A protein surface that mixes hydrocarbon with polar and charged groups poses an awkward chemical problem: a binder must cover the greasy parts without leaving the polar ones stripped of water and short of partners. The site considered here, formed by helices and loops of a FadR/GntR family transcriptional regulator from Burkholderiales, was such a surface, and the binder was a nanobody. Nothing was tested at the bench, so all structures and effects on binding are model predictions.

Target sequence: MAFPRLHTPPTLTDTVAKQLLAEIDAGRVLPGEKLPTETRLAEQFGVSRTVIREAVSRLRQDGIVEARQGSGVFVTGQGGERALRIDAAELS

Starting nanobody, numbered sequentially rather than by an antibody scheme: QVQLQESGGGLVQAGGSLRLSCAASGSIISKYNTGWYRQAPGKQREFVAISISGEIFYAGSVKGRFTISRDNAKNTVYLQMNSLEPEDTAVYYCNVFNLLGNYWGQGTQVTVSA

A model of the two together, with the target as the first chain:
Amino acid sequence: MAFPRLHTPPTLTDTVAKQLLAEIDAGRVLPGEKLPTETRLAEQFGVSRTVIREAVSRLRQDGIVEARQGSGVFVTGQGGERALRIDAAELS
Amino acid sequence: QVQLQESGGGLVQAGGSLRLSCAASGSIISKYNTGWYRQAPGKQREFVAISISGEIFYAGSVKGRFTISRDNAKNTVYLQMNSLEPEDTAVYYCNVFNLLGNYWGQGTQVTVSA
Repeated sequence: MAFPRLHTPPTLTDTVAKQLLAEIDAGRVLPGEKLPTETRLAEQFGVSRTVIREAVSRLRQDGIVEARQGSGVFVTGQGGERALRIDAAELS
Repeated sequence: QVQLQESGGGLVQAGGSLRLSCAASGSIISKYNTGWYRQAPGKQREFVAISISGEIFYAGSVKGRFTISRDNAKNTVYLQMNSLEPEDTAVYYCNVFNLLGNYWGQGTQVTVSA
């Protein structure tokens, strides 16, 4: 028997991913620039490396950042485009 | 560079309350996520409360007793600590952080007597 899903509060990983996106969109790391390492982000945010890895993985899945083997994780241009789009359905 | 100065620590009896303040200078705290951490003698530093992207997370041992807040107009972060227990005895550190940096205060001693 499956229970209906209730609204759940954001997890720490969800919150960290949201915050990283917001800071990228604010221009703290520009497109083409490298993110701090997982170790440094874990230190800066005071969270486990597992939380950081999962948060960055979500940004990578969404095209916000990309991994370049042996070089690190880099910001793409895609995050700012999402923030600037106007939803045409809401304009009608 | 952000400079942080904690105040409000001291000696308090179990069951008492303290309010820690962390005044920032050199930058505005609205650019940062904020947190409070503590380190008891012989233990690793542990988080107490953090505020990220409008969400607040507390360590399980302090949830319901401690409240983090901030006043951007005063450029200050607060930790209200109620129902203090001897296990809360530690040096408490204020922290602000974002992708660009991570800044810490000098710490303030909180001692809770039985």

In the starting model, the nanobody's CDR1 made hydrogen bonds from N33 to target Q19 and E23, and from K31, through the backbone, to target R28. CDR2 lay against the target helix bearing L12, T15, V16 and Q19. In CDR3, F97 rested on target Q44 and F45, while L99 reached target L20, E23, V29 and P36.

The first variant combined I52→L and S53→A in CDR2, and the predicted verdict was an improved binder. L52 covered the same target residues as isoleucine had: T15, V16, Q19 and F45. A53 gave up the serine's hydrogen bond to target Q19, but kept the backbone bond and added packing against target K18. The hydroxyl thus seemed dispensable, although neither mutation could be credited alone. Both were carried forward.

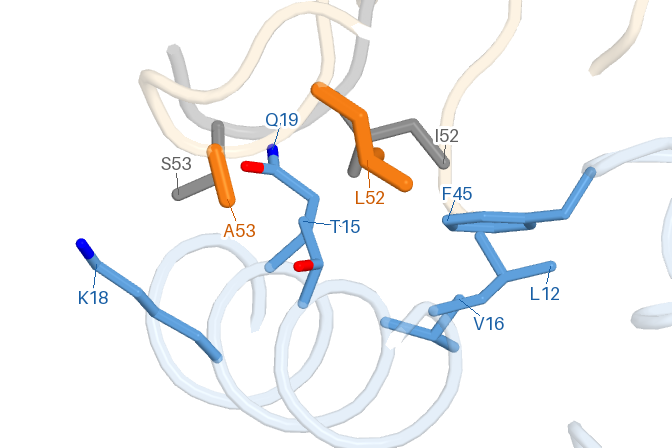
I52→L and S53→A near target T15, V16, K18, Q19 and F45, with old side chains in gray, new ones in orange and target residues in blue. The close-ups each come from a single predicted structure, whose polar contacts are dashed; the description keeps to bonds found in a majority of the models.

N33→M, in CDR1, was flagged for a predicted loss of affinity. The asparagine amide had hydrogen-bonded to target Q19 and E23, which a methionine side chain can hardly do, and the model found no convincing placement for the mutant. The loss of those polar partners was a plausible cause.

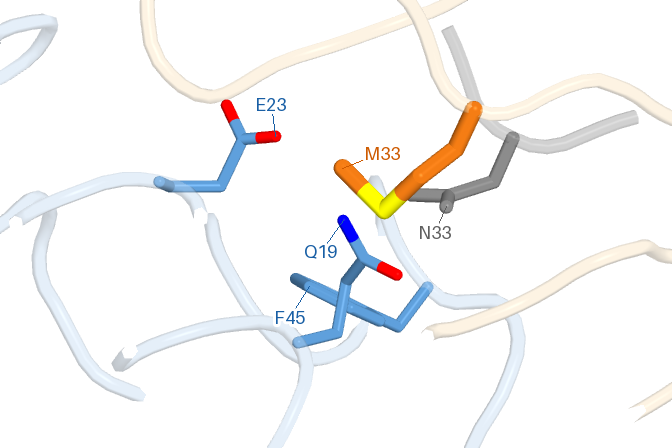
N33→M beside target Q19, E23 and F45.

For N33→S together with N98→T in CDR3, predicted binding moved sharply downward, and the complex could not be modelled reliably. Serine may have been too short to bridge target Q19 and E23. N98 had only grazed target E23, R28, Q44 and F45, but its share of the damage could not be separated out.

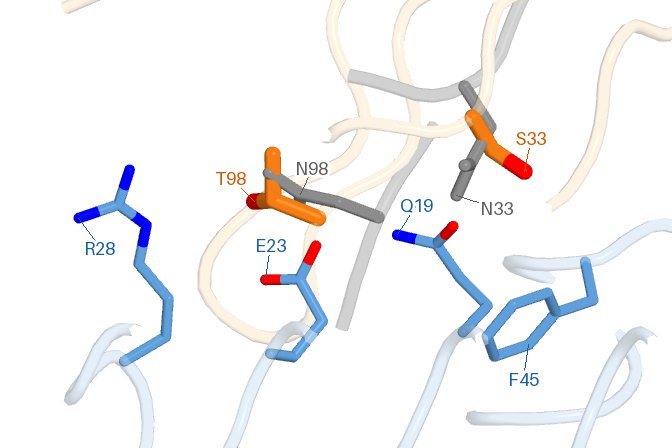
N33→S and N98→T with target Q19, E23, R28 and F45.

With N33→T and N98→H, the expected affinity fell steeply, again without a dependable binding geometry. Threonine, like serine, offers a hydroxyl on a short side chain and perhaps could not stand in for the amide, though the histidine confounded that reading.

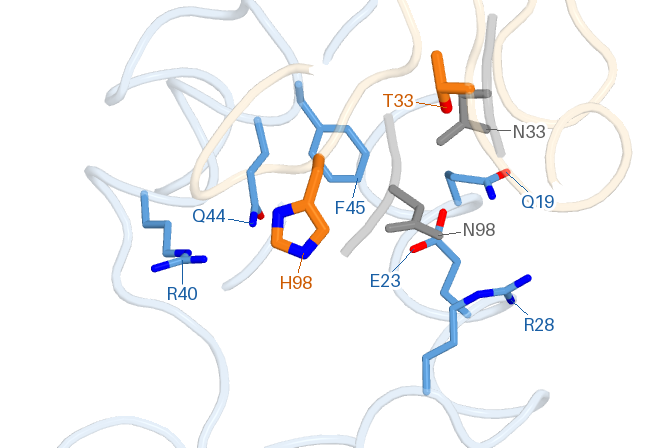
N33→T and N98→H, superposed on the earlier design's pose, near target Q19, E23, R28, Q44 and F45.

The variant carrying L52→Y and F97→W was judged a greatly impaired binder in the prediction, and its position on the target was uncertain. Both mutations enlarged side chains that already touched target F45, so crowding was a reasonable suspicion at either position.

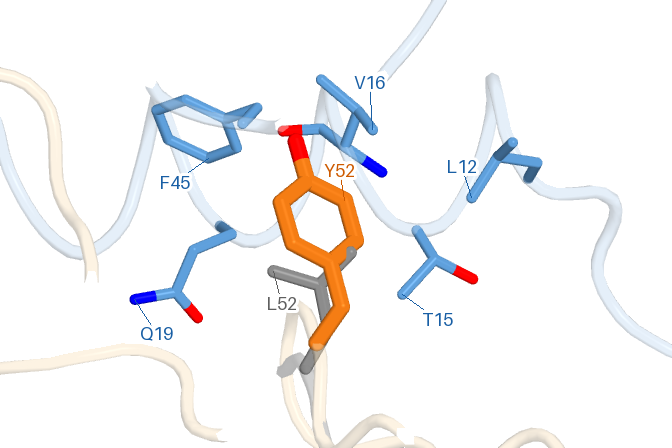
L52→Y, superposed on the earlier design's pose, among target L12, T15, V16, Q19 and F45.

F97→I with N98→R signalled a large computed loss of affinity and yielded no trustworthy complex. The pair removed the aromatic ring from target Q44 and F45 and introduced a positive charge where N98 had lain near both target E23 and R28. Either change might have been responsible.

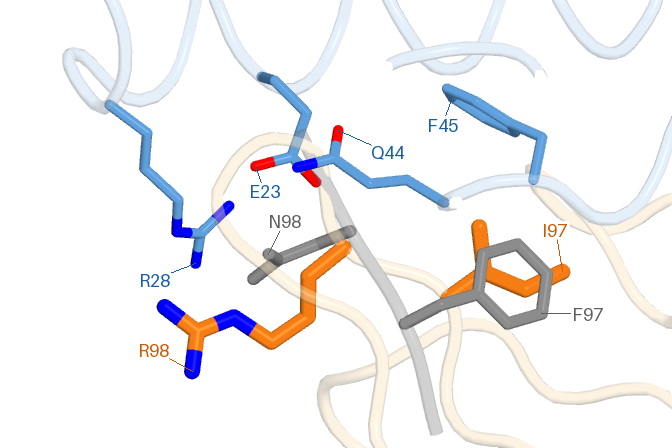
F97→I and N98→R beside target E23, R28, Q44 and F45.

The predicted direction for N98→Q and N102→S, both in CDR3, was strongly downward. N102 had hydrogen-bonded to the backbone of target E43 and leaned on target Q44. A shorter serine might have missed those contacts, but with two mutations and no credible pose the cause remained open.

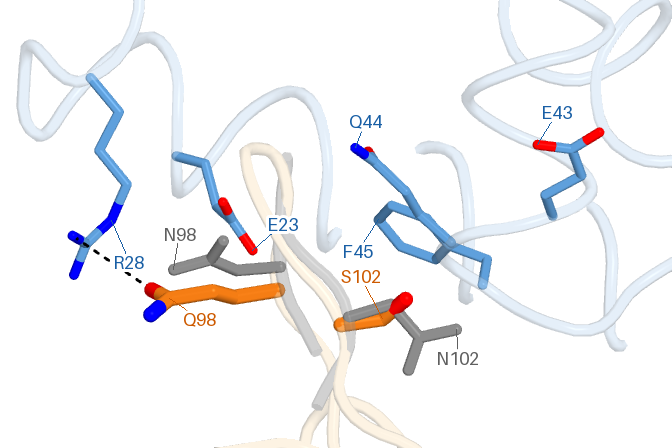
N98→Q and N102→S near target E23, R28, E43, Q44 and F45.

With F97→W alone, modelled affinity dropped heavily and the nanobody had no well-defined placement. The larger indole presumably did not fit where the phenyl ring had met target Q44 and F45. This mutation could therefore have accounted for the earlier result with L52→Y, leaving the tyrosine's own effect unknown.

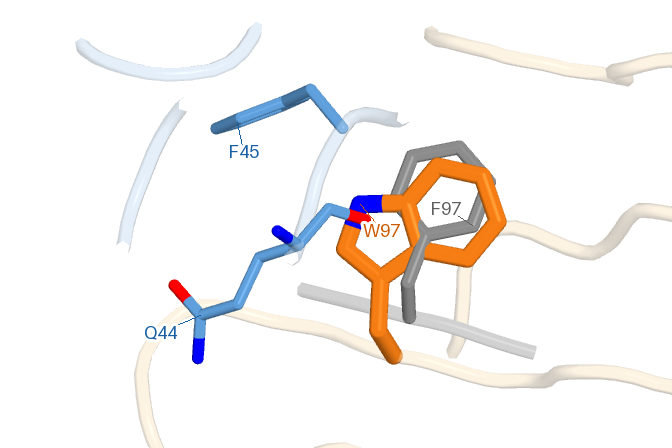
F97→W against target Q44 and F45.

N98→H by itself gave a binder predicted to be impaired, with an uncertain pose. The asparagine's faint contacts offered no explanation. The decline was smaller than when N33→T accompanied it, suggesting that the threonine had carried a cost of its own.

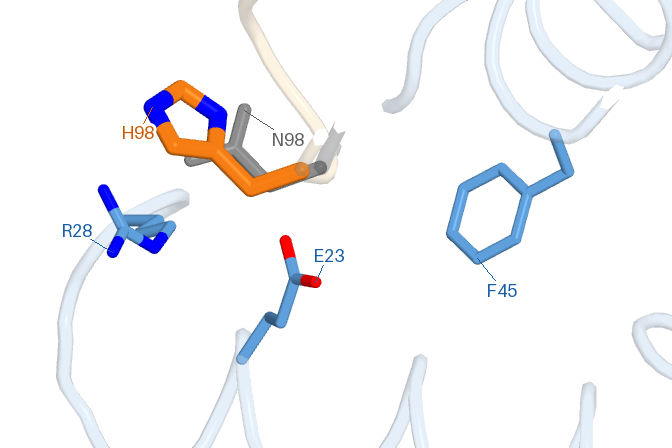
N98→H near target E23, R28 and F45.

L99→I, in CDR3, registered a predicted gain in affinity. Leucine had packed against target E23, V29 and P36 in the best design so far; isoleucine kept these contacts and the backbone hydrogen bond to E23, and also reached target L20 and R28. Branching closer to the backbone apparently suited this largely nonpolar patch, even though binder N102 lost its bond to the target E43 backbone. The mutation was retained.

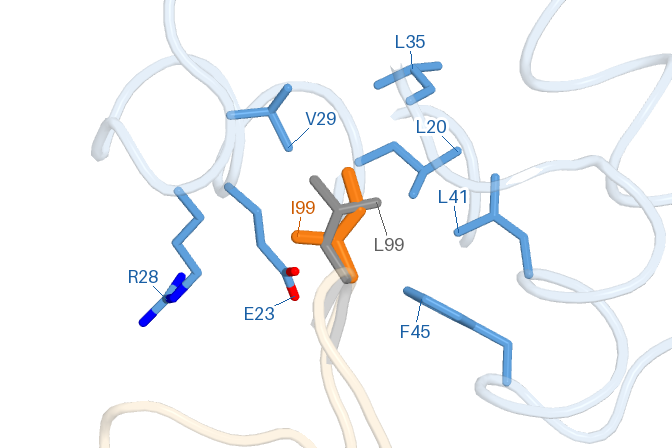
L99→I among target L20, E23, R28, V29, L35, L41 and F45.

F97→G sent predicted binding far downward. Glycine only brushed target Q44, where the ring had covered both Q44 and F45, and binder N33 lost its hydrogen bond to target E23. New contacts from framework Y37 to target G46 and from binder I99 to target F45 did not compensate. Since tryptophan had also fared badly, the position appeared to need a side chain close to phenylalanine in size and shape.

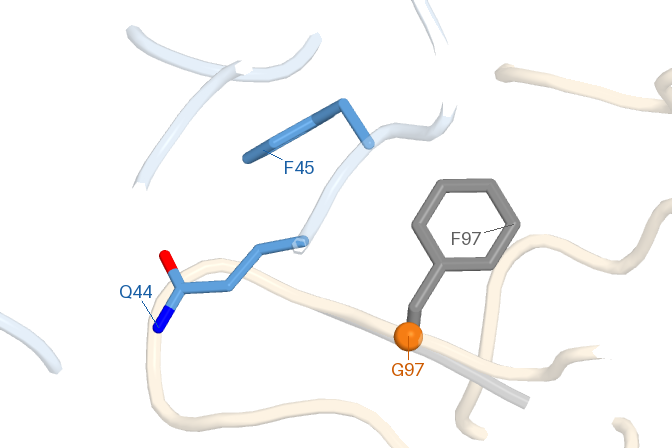
F97→G beside target Q44 and F45.

With F57→W in CDR2, the computed affinity stayed about where it was. The packing shifted from target L12 and T15 to T11 and L12, and binder N102 regained its bond to the target E43 backbone. The larger ring seemed to trade one contact for another, and F57 was kept.

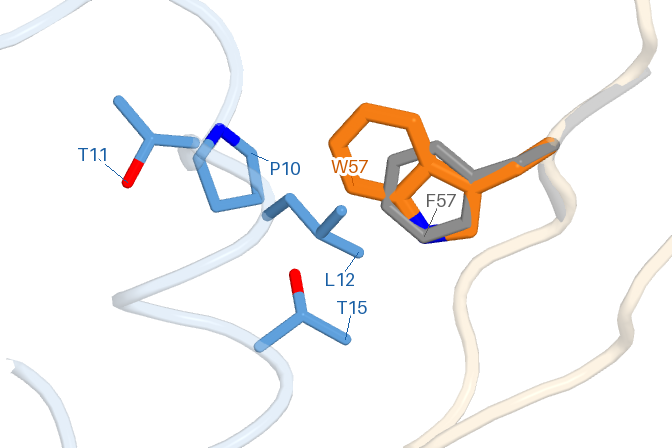
F57→W near target P10, T11, L12 and T15.

The N98→D variant was rated a roughly equivalent binder by the model. Unlike the barely engaged asparagine, aspartate formed a salt bridge with target R28, but it also lay close to the negative charge of target E23, and binder L100 lost contact with R28. Attraction and repulsion may have cancelled, and the mutation was not adopted.

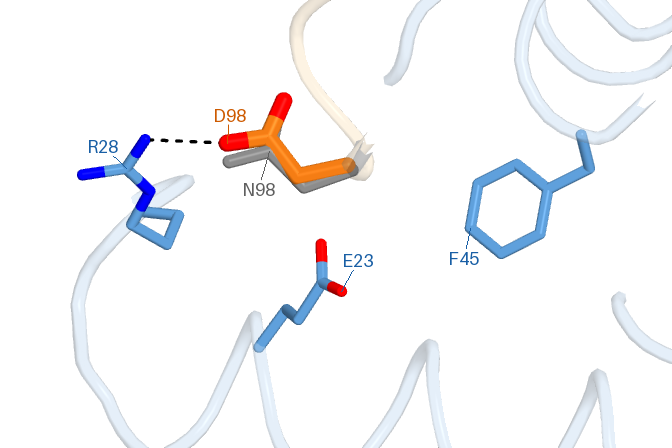
N98→D with target E23, R28 and F45.

I50→M, in CDR2, was marked by a large predicted gain in affinity. Isoleucine had just touched target F45, and methionine made similarly slight contact with target F45 and G46, so the contacts did not explain the size of the effect. A flexible, unbranched side chain may have let neighbouring residues settle better, but that was conjecture. M50 became part of the best design so far.

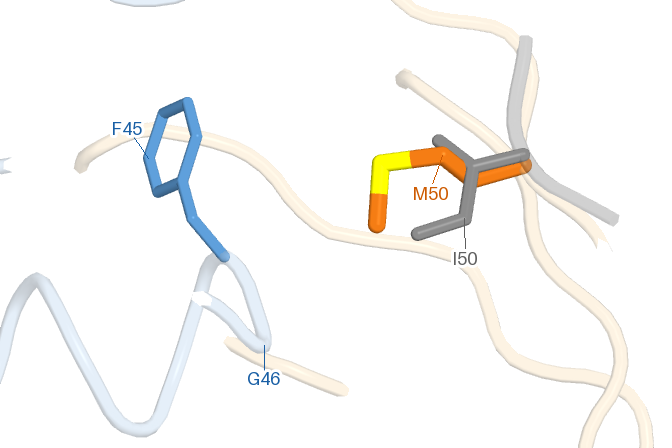
I50→M beside target F45 and G46.

For L52→F combined with I99→L, the computed trend was steeply downward, and no reliable complex emerged. Leucine at binder position 99 had been compatible with a defined pose in earlier designs, which cast more suspicion on F52. Its ring may have been too bulky for the space among target T15, V16, Q19 and F45, although it was not tested alone.

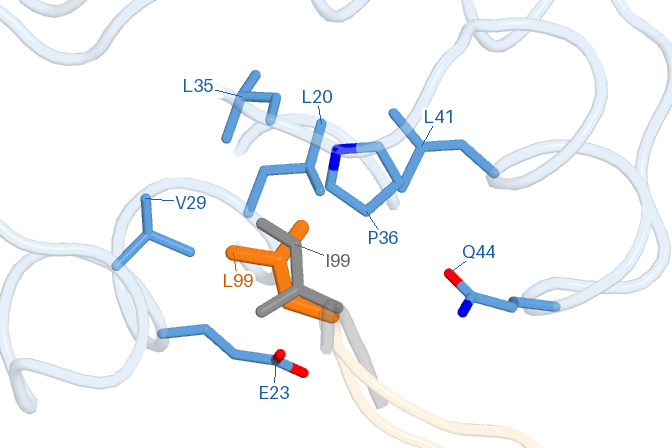
I99→L among target L20, E23, V29, L35, P36, L41 and Q44.

With L52→V and F57→I, predicted affinity fell a long way. V52 still met target T15 and Q19 but no longer reached V16 or F45, while I57 lost target T15 and scarcely touched L12. Shrinking both side chains probably left the helix poorly covered, though the loss could not be apportioned between them.

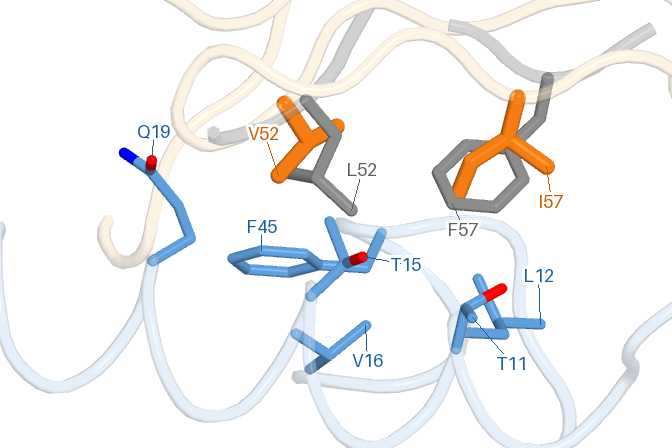
L52→V and F57→I along target T11, L12, T15, V16, Q19 and F45.

N98→F produced a binder predicted to be about equivalent, and it was not carried forward. The ring only skimmed target E23, R28, Q44 and F45. The backbone hydrogen bonds that binder N98 and I99 by then made to target Q44 were lost, and binder L100 moved from target R28 to P36. Tolerance of phenylalanine argued against bulk as the reason histidine had done poorly here.

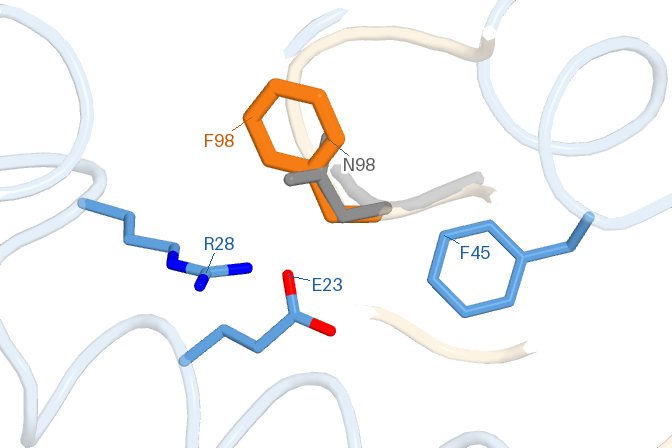
N98→F near target E23, R28 and F45.

The best design overall carried I50→M, I52→L, S53→A and L99→I. It was predicted to bind far better than the starting nanobody, with a confidently modelled interface.

Final sequence: QVQLQESGGGLVQAGGSLRLSCAASGSIISKYNTGWYRQAPGKQREFVAMSLAGEIFYAGSVKGRFTISRDNAKNTVYLQMNSLEPEDTAVYYCNVFNILGNYWGQGTQVTVSA

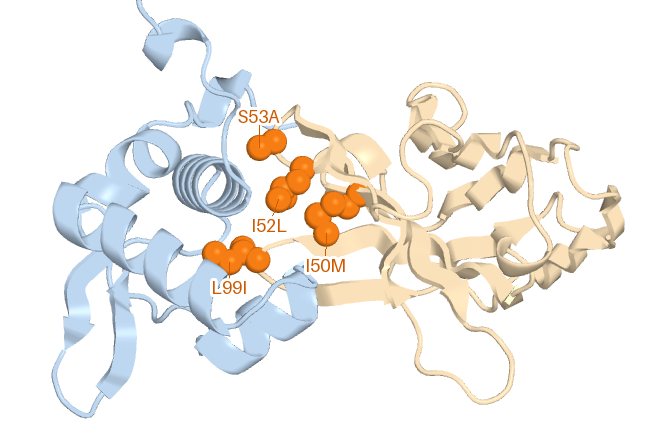
The whole final complex, with the target in pale blue, the binder in pale orange and the side chains that differ from the start as orange spheres.

Taken together, the predictions favored closely fitted nonpolar side chains around a polar anchor. The anchor was binder N33, whose amide paired with target Q19 and E23. Binder F97 covered target Q44 and F45, and isoleucine at 99 fitted against target L20, V29 and P36 while bonding to E23 through the backbone. Along the target helix from L12 to Q19, the favored binder residues were leucine at 52, alongside alanine at 53, and an aromatic ring at 57. Methionine at 50 was strongly preferred to isoleucine, for reasons the contacts did not reveal.

The predictions argued against replacing binder N33, against enlarging or removing the ring at 97, and, on the evidence of paired mutations only, against aromatic or smaller residues at 52. Binder position 98, near the opposite charges of target E23 and R28, tolerated aspartate and phenylalanine but not histidine, and no replacement tried there was predicted to improve on asparagine.